Substitutions in a minibinder against a Ser/Thr protein phosphatase family protein

The target was a Ser/Thr protein phosphatase family protein from Alcanivoracaceae, possibly a single domain of it.

Target sequence: MIIHPLSDLHNELYRRAEPPVAIPDIPETDADLIVLAGDIDTGDRGVQWAVEQSEKHDKPVLYVPGNHEYYRHDIQDNLAAMRQRAEGTRVHVLDRDQAVIGGIRFLGCTLWTDYLAYDGENRDEPMAMAAERMPDHQLITIEGVPFLPEHALALHQAAIEWLDRRIAEPFDGPTVVISHHGPAGACCHPVFSPGPLDGAFFSRLEDRIGLVDLWIHGHTHLSLDLPVGEGRLISNQSGYRGETSGFDWNKTVSVPA

Starting binder sequence: MFNFNKLFEKFKVNEDILIILTDYVFRKGIDPEALEELYKTISENSNKKLKSLDDIVEILKKL

Predicted structure:
């Protein structure tokens, strides 16, 4: 199977430009399916666009929400709206969900973070800094209240518990994990100095990467393709215009069935 | 204390640009007080219409 991985396209930047700019279409490739690893557009608009791309290319799309999908929305309400928009289409919205396509098991979750980017660092300082500095905690609600770092931590812990159960279940074929938040220290963009705020962008899940065939992520705005233990970690992140992200519109990845 | 909504209301700059600058500036380790000066600069250039990260990088060089 050939996968076309993409993330952090930020289509809201085209749509909300003054004047508005047309959102680019995904280019045609030899891929069998498209993966969108979050931060495609705000609200459920990324799913509407993904349906159009799925129809244009005659391919299924796997879509994991990122943090920007929830900006100015409630977590539960927006996830429900995204799923409803995908109903009856070939777009699969995944957050603690799986899909089996072409003999491959795809496990999707936003993941969020445990605020432990560096070994031996407690999570109190990273969480306090995230609460102050990340727009997530001023622009997102959960069950009608402000979305706080402790809510992100709880979502991460639920995602890890779910993920560990799915990985432990035997499957006759490859397993691919899709997250938005980064699962490894290698996800850190070299432009930024290491610091407590890194805990809002990636966690240390290298051991879990080694238990699956491929892990696809976003959020850090650093595209990468490298071995991690027995596994492979990739991202193909567009990021903001003018960033050096290593994005390649035509990137494909082969996963042997 | 940094407050995104107060800065958005005060400066009336494109929300997406404010989000980008907030993410980028804090990842660079720049103090919240410097953000208010940056947003003031952006607001004063509103007739130019900031269209790209290149415009933002030019502003950041003044920090």
């Amino acid at each position: 199977m050939i996968i076309h991985p993409l993330s952090d396209l930020h289509n809201e930047l085209y749509r909300r430009a003054e004047p508005p700019v047309a959102i680019p279409d995904i280019p045609e490739t030899d891929a069998d399916l498209i993966v969108l690893a979050g931060d495609i557009d705000t609200g459920d608009r990324g799913v509407q666009w993904a349906v159009e791309q799925s129809e244009k290319h005659d391919k299924p799309v796997l879509y994991v929400p990122g943090n920007h999908e929830y900006y100015r929305h409630d977590i539960q309400d927006n996830l429900a709206a995204m799923r409803q928009r995908a109903e009856g289409t070939r777009v699969h919205v995944l957050d603690r969900d799986q899909a089996v396509i072409g003999g491959i098991r795809f496990l999707g979750c936003t993941l969020w973070t445990d605020y432990l980017a560096y070994d031996g660092e407690n999570r109190d300082e990273p969480m306090a800094m995230a609460a102050e500095r990340m727009p997530d905690h001023q622009l997102i609600t959960i069950e009608g209240v402000p979305f706080l770092p402790e809510h992100a931590l709880a979502l991460h812990q639920a995602a890890i518990e779910w993920l560990d159960r799915r990985i432990a279940e035997p499957f006759d074929g490859p397993t691919v994990v899709i997250s938005h938040h980064g699962p490894a220290g290698a996800c850190c963009h070299p432009v930024f100095s290491p610091g407590p705020l890194d805990g809002a962008f990636f966690s240390r899940l290298e051991d879990r990467i080694g238990l699956v065939d491929l892990w696809i992520h976003g959020h850090t705005h650093l595209s990468l393709d490298l071995p991690v233990g027995e596994g492979r970690l990739i991202s193909n992140q567009s990021g903001y215009r003018g960033e050096t992200s290593g994005f390649d519109w035509n990137k494909t990845v082969s996963v042997p069935a | 204390m940094f407050n995104f909504n107060k800065l958005f209301e005060k400066f009336k700059v494109n929300e997406d640009i404010l989000i980008i600058l907030t993410d980028y500036v804090f990842r660079k380790g720049i103090d919240p007080e410097a953000l208010e000066e940056l947003y003031k600069t952006i607001s004063e250039n509103s007739n130019k219409k900031l269209k790209s990260l290149d415009d933002i990088v030019e502003i950041l060089k003044k920090l």

All structures and outcomes described here are predictions from a structural model and have not been verified by experiment.

Binding to the target was first assessed for the Asp23Glu/Tyr24Thr mutant, which was predicted to bind more strongly than the starting sequence. Both positions lie in the binder's second helix. Glu23 kept the hydrogen bond to target Tyr240, and Thr24, like the tyrosine before it, lay against target Phe192. Binder Asn14 gained a hydrogen bond to the backbone of target Arg16. The longer acid may have reached Tyr240 more easily, but neither substitution was tested alone. This mutant became the parent sequence.

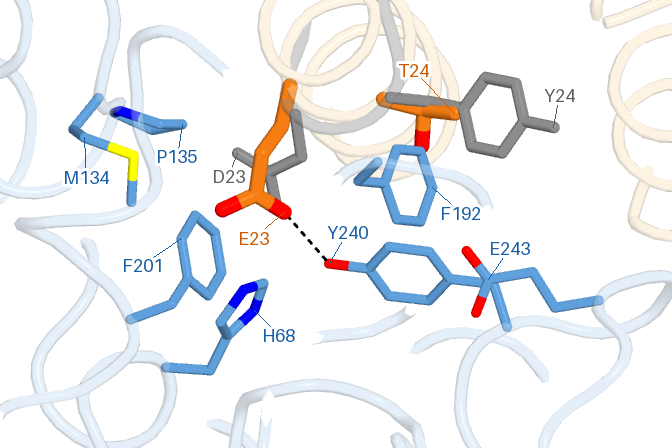
Asp23Glu/Tyr24Thr near target Phe192, Phe201 and Tyr240, with old side chains in gray, new ones in orange and target residues in blue. Each close-up shows one of several predicted models, with close polar atoms joined by dashes; the text goes by what most predictions agree on, which may be fewer bonds.

In the Asn3Leu/Phe26Glu mutant, predicted recognition of the target was far poorer than in the parent sequence. Asn3, in the binder's opening loop, had only grazed target Gln138, whereas Phe26 in the second helix had rested on target Arg133. No reliable binding arrangement emerged, so the new contacts were unknown. An acid might seem a natural partner for arginine, but it lacks the flat ring that can lie along that side chain. The pair was dropped.

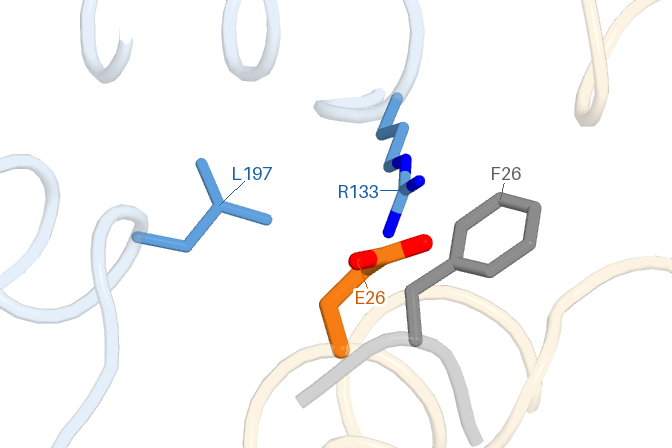
Phe26Glu beside target Arg133 and Leu197.

Following Asp16Glu/Asp54Met, the modelled complex showed impaired binding. In the binder's second helix, Glu16 retained the salt bridge to target Arg16 and the contact with Leu13, but also pressed against the like-charged target Glu12. In the fourth helix, uncharged Met54 gave up the aspartate's salt bridge to target Arg241 and found no stable partner. The binder shifted, and its Leu53 also left Arg241. Either electrostatic change could have contributed, and neither substitution was kept.

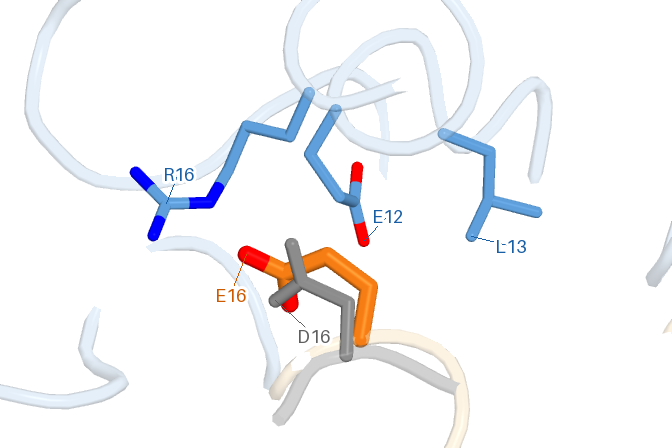
Asp16Glu among target Glu12, Leu13 and Arg16.

Predicted binding with Phe26Ile/Gly29Trp worsened sharply. Ile26 still touched target Arg133 and added Met134 and Leu197. Trp29, in the loop after the binder's second helix, lay on target Met129 and Pro196, where glycine had barely reached the proline. Binder Asn14 and Thr24, however, lost their target contacts. The added hydrophobic contact evidently did not compensate, perhaps for a lost ring or a stiffer loop, and the parent sequence was retained.

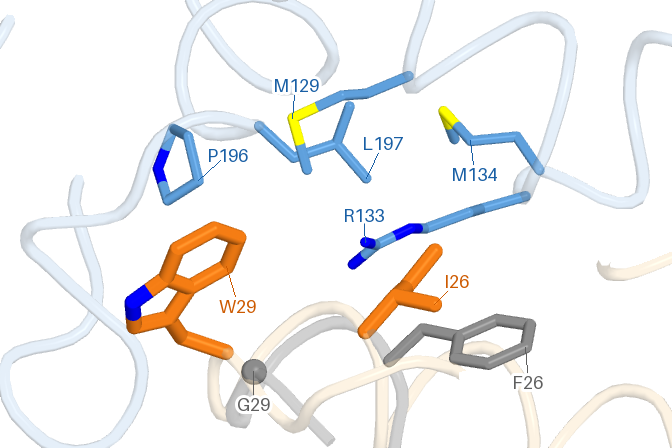
Phe26Ile/Gly29Trp with target Met129, Arg133, Met134, Pro196 and Leu197.

As far as binding the target went, Phe2Leu/Phe26Ile was predicted to be detrimental. Near the binder's N-terminus, Leu2 kept the backbone hydrogen bond to target Gln138 but moved from Glu132 to Arg133, which Ile26 also touched. Binder Glu23 gained a hydrogen bond to target His68 while approaching the like-charged Asp136. All three mutants lacking Phe26 had now fared poorly, suggesting a preference for the ring, although each carried a second substitution. This pair was also discarded.

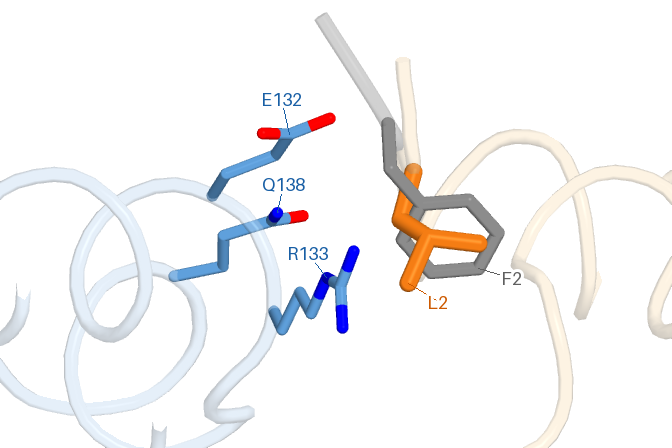
Phe2Leu next to target Glu132, Arg133 and Gln138.

The Asn5Tyr/Asp16Thr/Arg27Leu mutant was predicted to bind far less strongly than the parent sequence, and was rejected. The model could not place it with confidence. Asn5, in the binder's first helix, had been marginal to target Arg72, but the other two substitutions altered firm contacts of the second helix. Threonine could not reproduce the salt bridge from binder Asp16 to target Arg16, and leucine lacked the length and charge with which Arg27 had lain against target Phe192 and Phe201. Both were plausible causes.

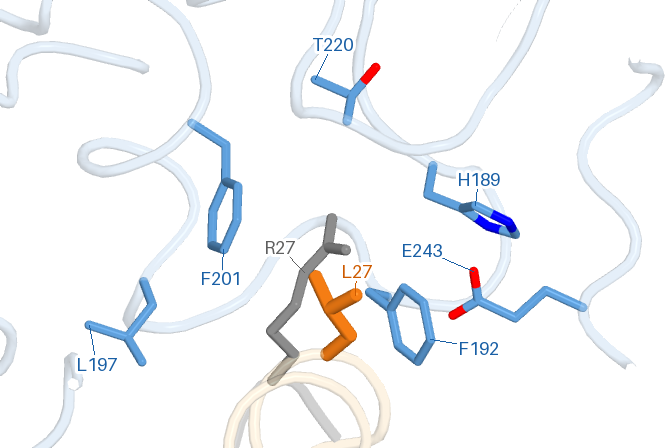
Arg27Leu near target His189, Phe192, Phe201 and Thr220.

In the Phe2Ile/Asp54Arg mutant, modelled recognition was poorer than in the parent sequence. Ile2 behaved like Leu2, keeping the backbone bond to target Gln138 and exchanging Glu132 for Arg133. Arg54 reversed the charge facing target Arg241 and made no lasting contact. As in the mutant carrying Asp54Met, the binder shifted and its Leu53 lost Arg241, which suggested that the acid helped seat the fourth helix in this background. Neither substitution was carried forward.

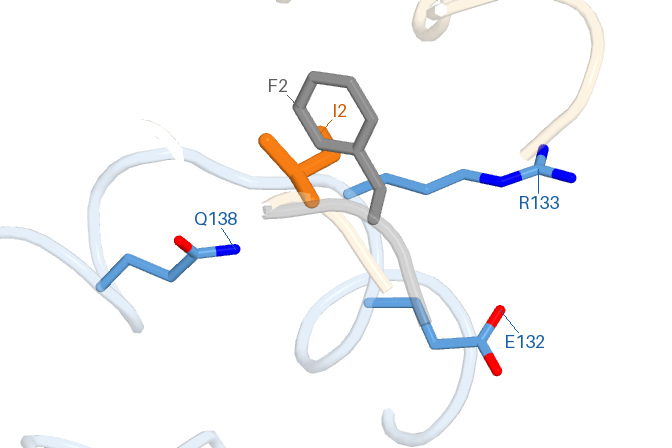
Phe2Ile next to target Glu132, Arg133 and Gln138.

Following Phe8Met/Arg27Gln/Leu53Asn, the complex showed severely impaired binding in the model. Binder position 8, in the first helix, remained marginal to target Arg72. Gln27 still lay against target Phe192 and Phe201, but without the positive charge that can attract aromatic rings. Leu53 had covered target Leu13, Tyr14 and Arg241, whereas polar Asn53 only brushed Arg241. Uncovering this hydrophobic patch was the most visible loss, though its share could not be separated. The mutant was set aside.

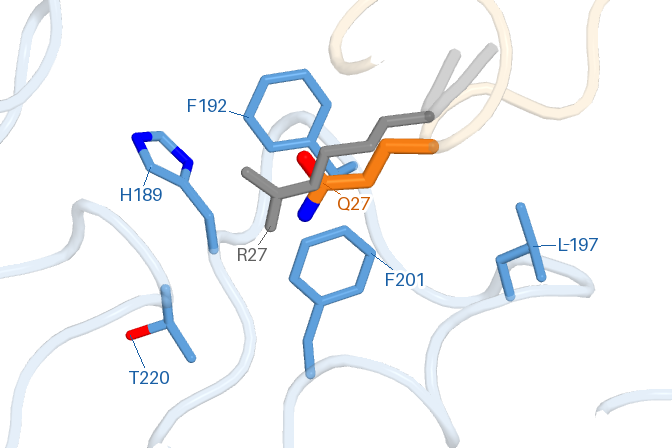
Arg27Gln near target His189, Phe192, Phe201 and Thr220.

Computed binding with the single substitution Gly29Tyr worsened. In place of the glycine's faint contact with target Pro196, Tyr29 made a backbone hydrogen bond to target Arg133. Farther away, binder Phe2 and Phe4 both lost their backbone hydrogen bonds to target Gln138. Together with the mutant carrying Gly29Trp, this suggested that a large ring in the loop disturbed the fit of the binder. Gly29 was retained.

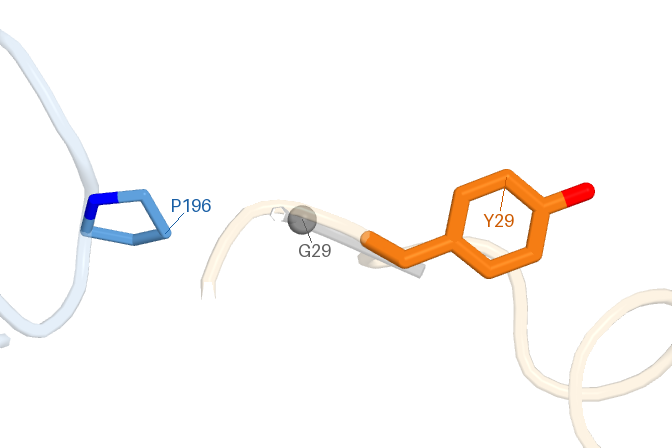
Gly29Tyr beside target Pro196.

For binding the target, Ile30Gly was predicted to be beneficial. In the same binder loop, the isoleucine had scarcely reached target Arg133, whereas Gly30 formed a backbone hydrogen bond to it. In another loop, binder Lys51 settled against target Glu18, making a salt bridge and a bond between the backbones, while Asn14 lost its bond to target Arg16. Glycine's flexibility may have let the binder seat more comfortably. The substitution joined Glu23 and Thr24 in the new parent sequence.

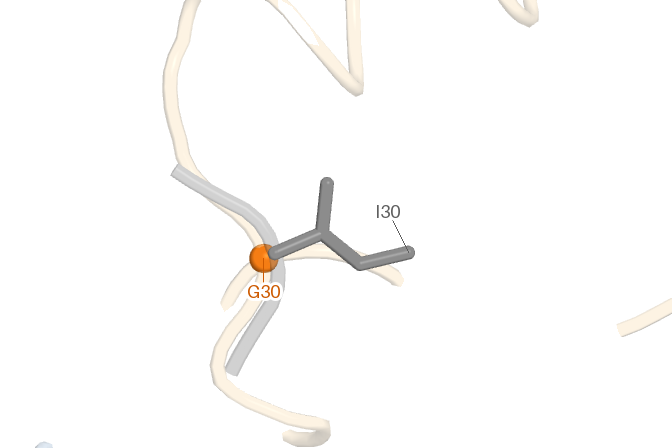
Ile30Gly, with no target residue close enough to be drawn.

The Lys28Ile/Val57Glu mutant was predicted to bind about as strongly as this parent sequence. At the end of the binder's second helix, Ile28 touched target Phe192 as the lysine had. In the fourth helix, Glu57 kept the valine's contact with target Arg241, added a salt bridge to it and reached Gly242. The bridge may have gained little over solvation by water, or been offset by Ile28. The pair was not adopted.

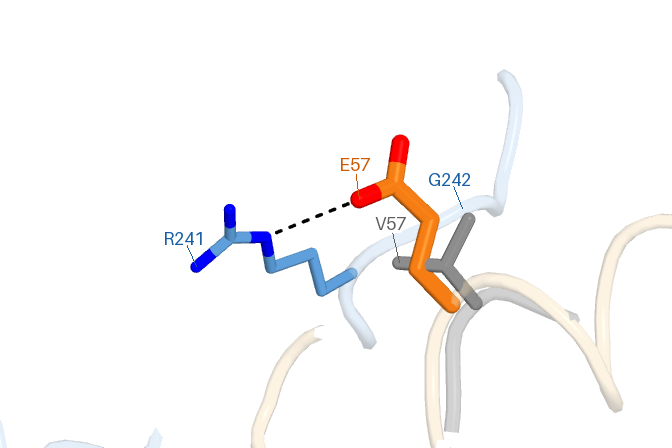
Val57Glu with target Arg241 and Gly242.

With Asp16Glu alone, predicted recognition was about equal to that of the parent sequence. Both acids formed a salt bridge to target Arg16, touched Leu13 and lay near the like-charged Glu12, and the longer glutamate packed more extensively without benefit. This pointed to Asp54Met as the likelier cause of the earlier Asp16Glu/Asp54Met decline, although the parent sequence had since changed. Binder Asp16 was kept.

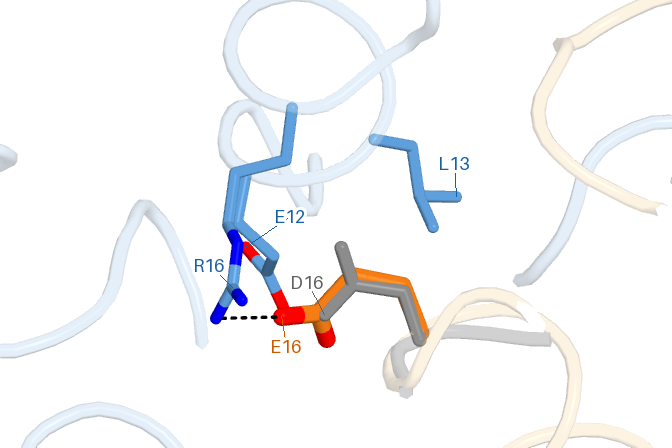
Asp16Glu among target Glu12, Leu13 and Arg16.

Following Ile19Ala/Asp31Glu/Leu53Tyr, the complex was predicted to show impaired binding. In the binder's second helix, Ala19 kept target Tyr71 but no longer reached Leu139. In the following loop, Glu31 turned a marginal contact with target Arg133 into a salt bridge. Tyr53 kept target Leu13, Tyr14 and Arg241 but lost Val21. Poorer hydrophobic fit at either position 19 or 53 may have outweighed the new charge pair, and none of the three was retained.

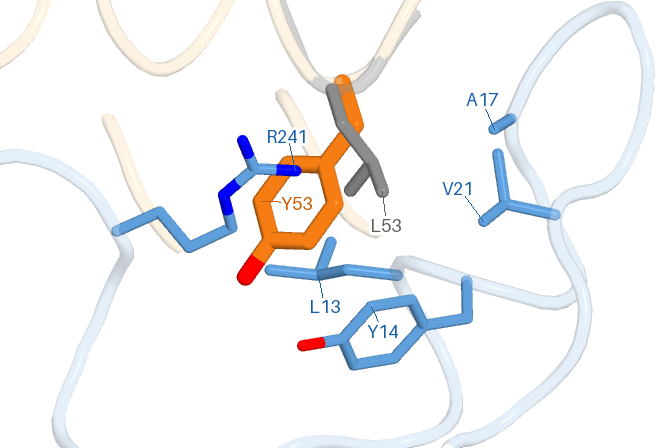
Leu53Tyr against target Leu13, Tyr14, Val21 and Arg241.

Modelled binding with Glu15Asp worsened. The shorter acid in the binder's second helix still formed the salt bridge to target Arg72, but binder Thr22 lost contact with target Pro135, and Ile56 with target Leu13. Maintaining the bridge with less reach may have pulled the binder slightly out of position. Glu15 stayed in the parent sequence.

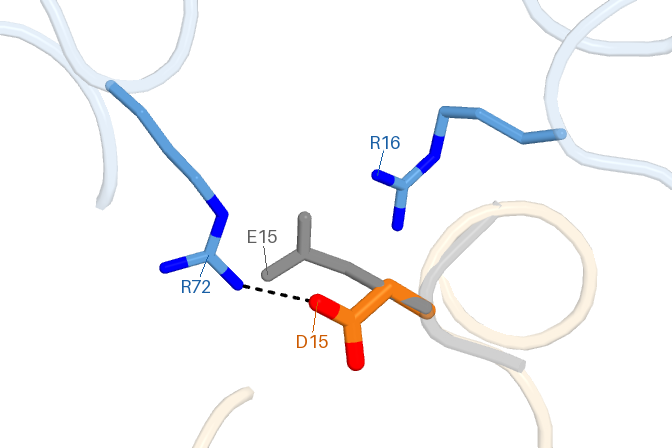
Glu15Asp near target Arg16 and Arg72.

As to target binding, Lys28His was predicted to be detrimental and was not kept. His28 touched target Phe192, as lysine and isoleucine had, and the only contact lost was between binder Ile56 and target Leu13. The contacts did not clearly explain the decline.

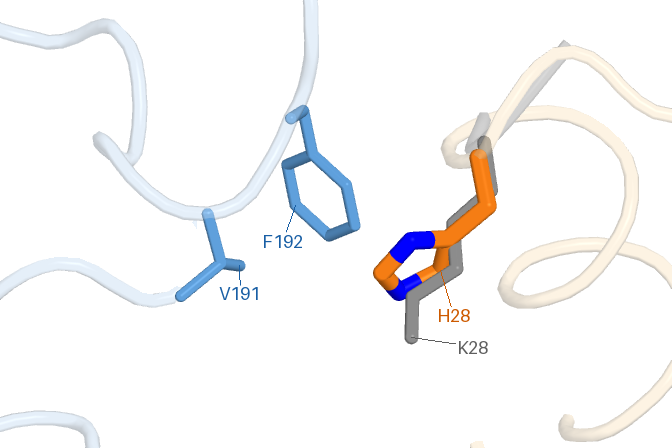
Lys28His beside target Val191 and Phe192.

The Phe8Lys/Ile56Val mutant was expected to bind about as strongly as the parent sequence. Binder Lys8 placed a positive charge near target Arg72, and the shorter Val56 in the fourth helix no longer held target Leu13. Binder Asp54 regained its salt bridge to target Arg241, while Leu53 lost target Val21 and Leu60 lost target Tyr240. Positions 8 and 56 thus appeared fairly tolerant, and the Ile56 contact alone was unlikely to explain the two preceding declines. The parent sequence was unchanged.

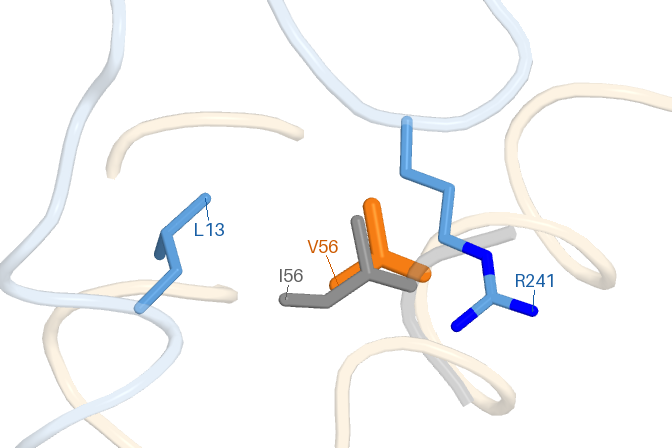
Ile56Val near target Leu13 and Arg241.

In the Phe8Gln/Glu15Asp mutant, computed recognition roughly equalled that of the parent sequence. Gln8 formed a hydrogen bond to target Arg72, which the phenylalanine had hardly touched, and Asp15 kept its salt bridge to the same residue. Binder Phe4 gained target Pro135, while Lys51 lost its hold on target Glu18. Since Glu15Asp alone had been unfavorable, Gln8 appeared to compensate, perhaps by giving Arg72 another polar partner. The pair was not carried forward.

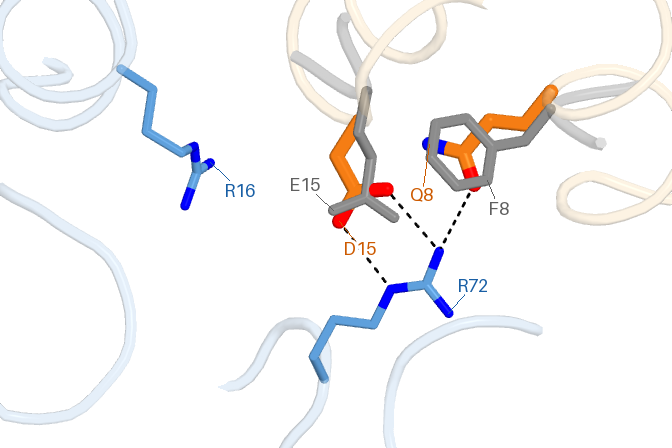
Phe8Gln/Glu15Asp near target Arg16 and Arg72.

Following Asn5Asp/Thr22Ala/Thr24Trp, the modelled complex showed improved binding. Binder Asp5 converted a hydrogen bond with target Arg72 into a salt bridge. Ala22 gave up the contact with target Pro135, which binder Phe4 now touched as it left Leu139. Thr24 had by this stage barely reached target Phe192, whereas Trp24 spread over Val191, Phe192 and Glu243 and hydrogen-bonded to Glu243, a dual role suited to an indole. Binder Leu60 also gained target Gly242 and Glu243. The charge pair and the larger ring were both plausible contributors, but neither was isolated. All three substitutions were kept.

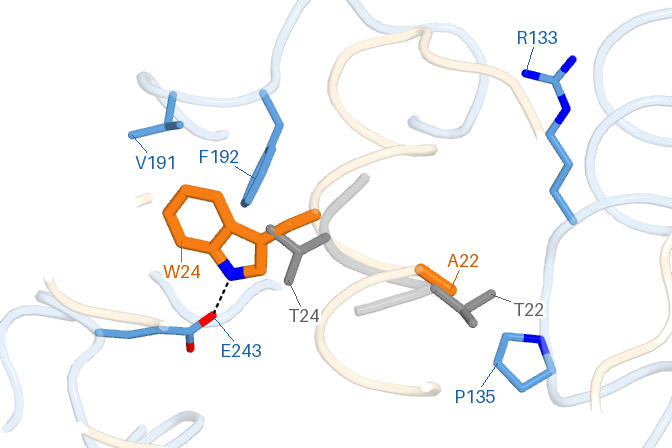
Thr22Ala/Thr24Trp with target Pro135, Val191, Phe192 and Glu243.

This last mutant was the best design overall. It differed from the starting sequence by Asn5Asp/Thr22Ala/Asp23Glu/Tyr24Trp/Ile30Gly and was predicted to bind far better, with a confidently modelled interface.

Final binder sequence: MFNFDKLFEKFKVNEDILIILAEWVFRKGGDPEALEELYKTISENSNKKLKSLDDIVEILKKL

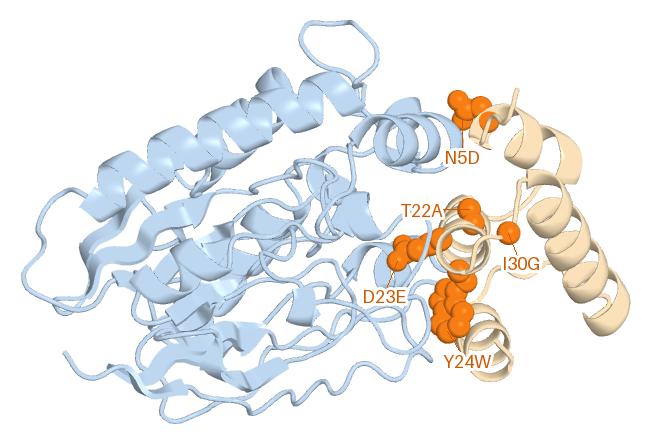
The final complex, with the target in pale blue, the binder in pale orange and the side chains that differ from the start as orange spheres.

Taken together, the predictions favored a binder whose second helix carried most of the interface. It presented acids at position 15, preferably glutamate, for target Arg72 and at position 16 for target Arg16, with Asp5 in the first helix also facing Arg72. Binder Ile19 covered target Tyr71, Ile20 covered target Leu13 and Tyr240, and Glu23 hydrogen-bonded to Tyr240. The aromatic surface at target Phe192 and Phe201 was met by binder Arg27, with Trp24 and Lys28 also on Phe192. Target Arg133 was met by the ring of binder Phe26 and the backbone of Gly30. At the flanks, the backbones of binder Phe2 and Phe4 held target Gln138, Lys51 paired with target Glu18, Leu53 filled the patch at target Leu13, Tyr14 and Val21, and Val57 and Leu60 lay along target residues 240 to 243.

The predictions disfavored a large ring at binder position 29, histidine at 28, and aspartate at 15 unless Gln8 accompanied it. On the weaker evidence of combined substitutions, they also argued against replacing binder Phe2, Ile19, Phe26, Arg27, Leu53 or Asp54, or removing the acid at position 16. An added salt bridge or a larger contact area did not reliably improve predicted binding when other parts of the interface were disturbed.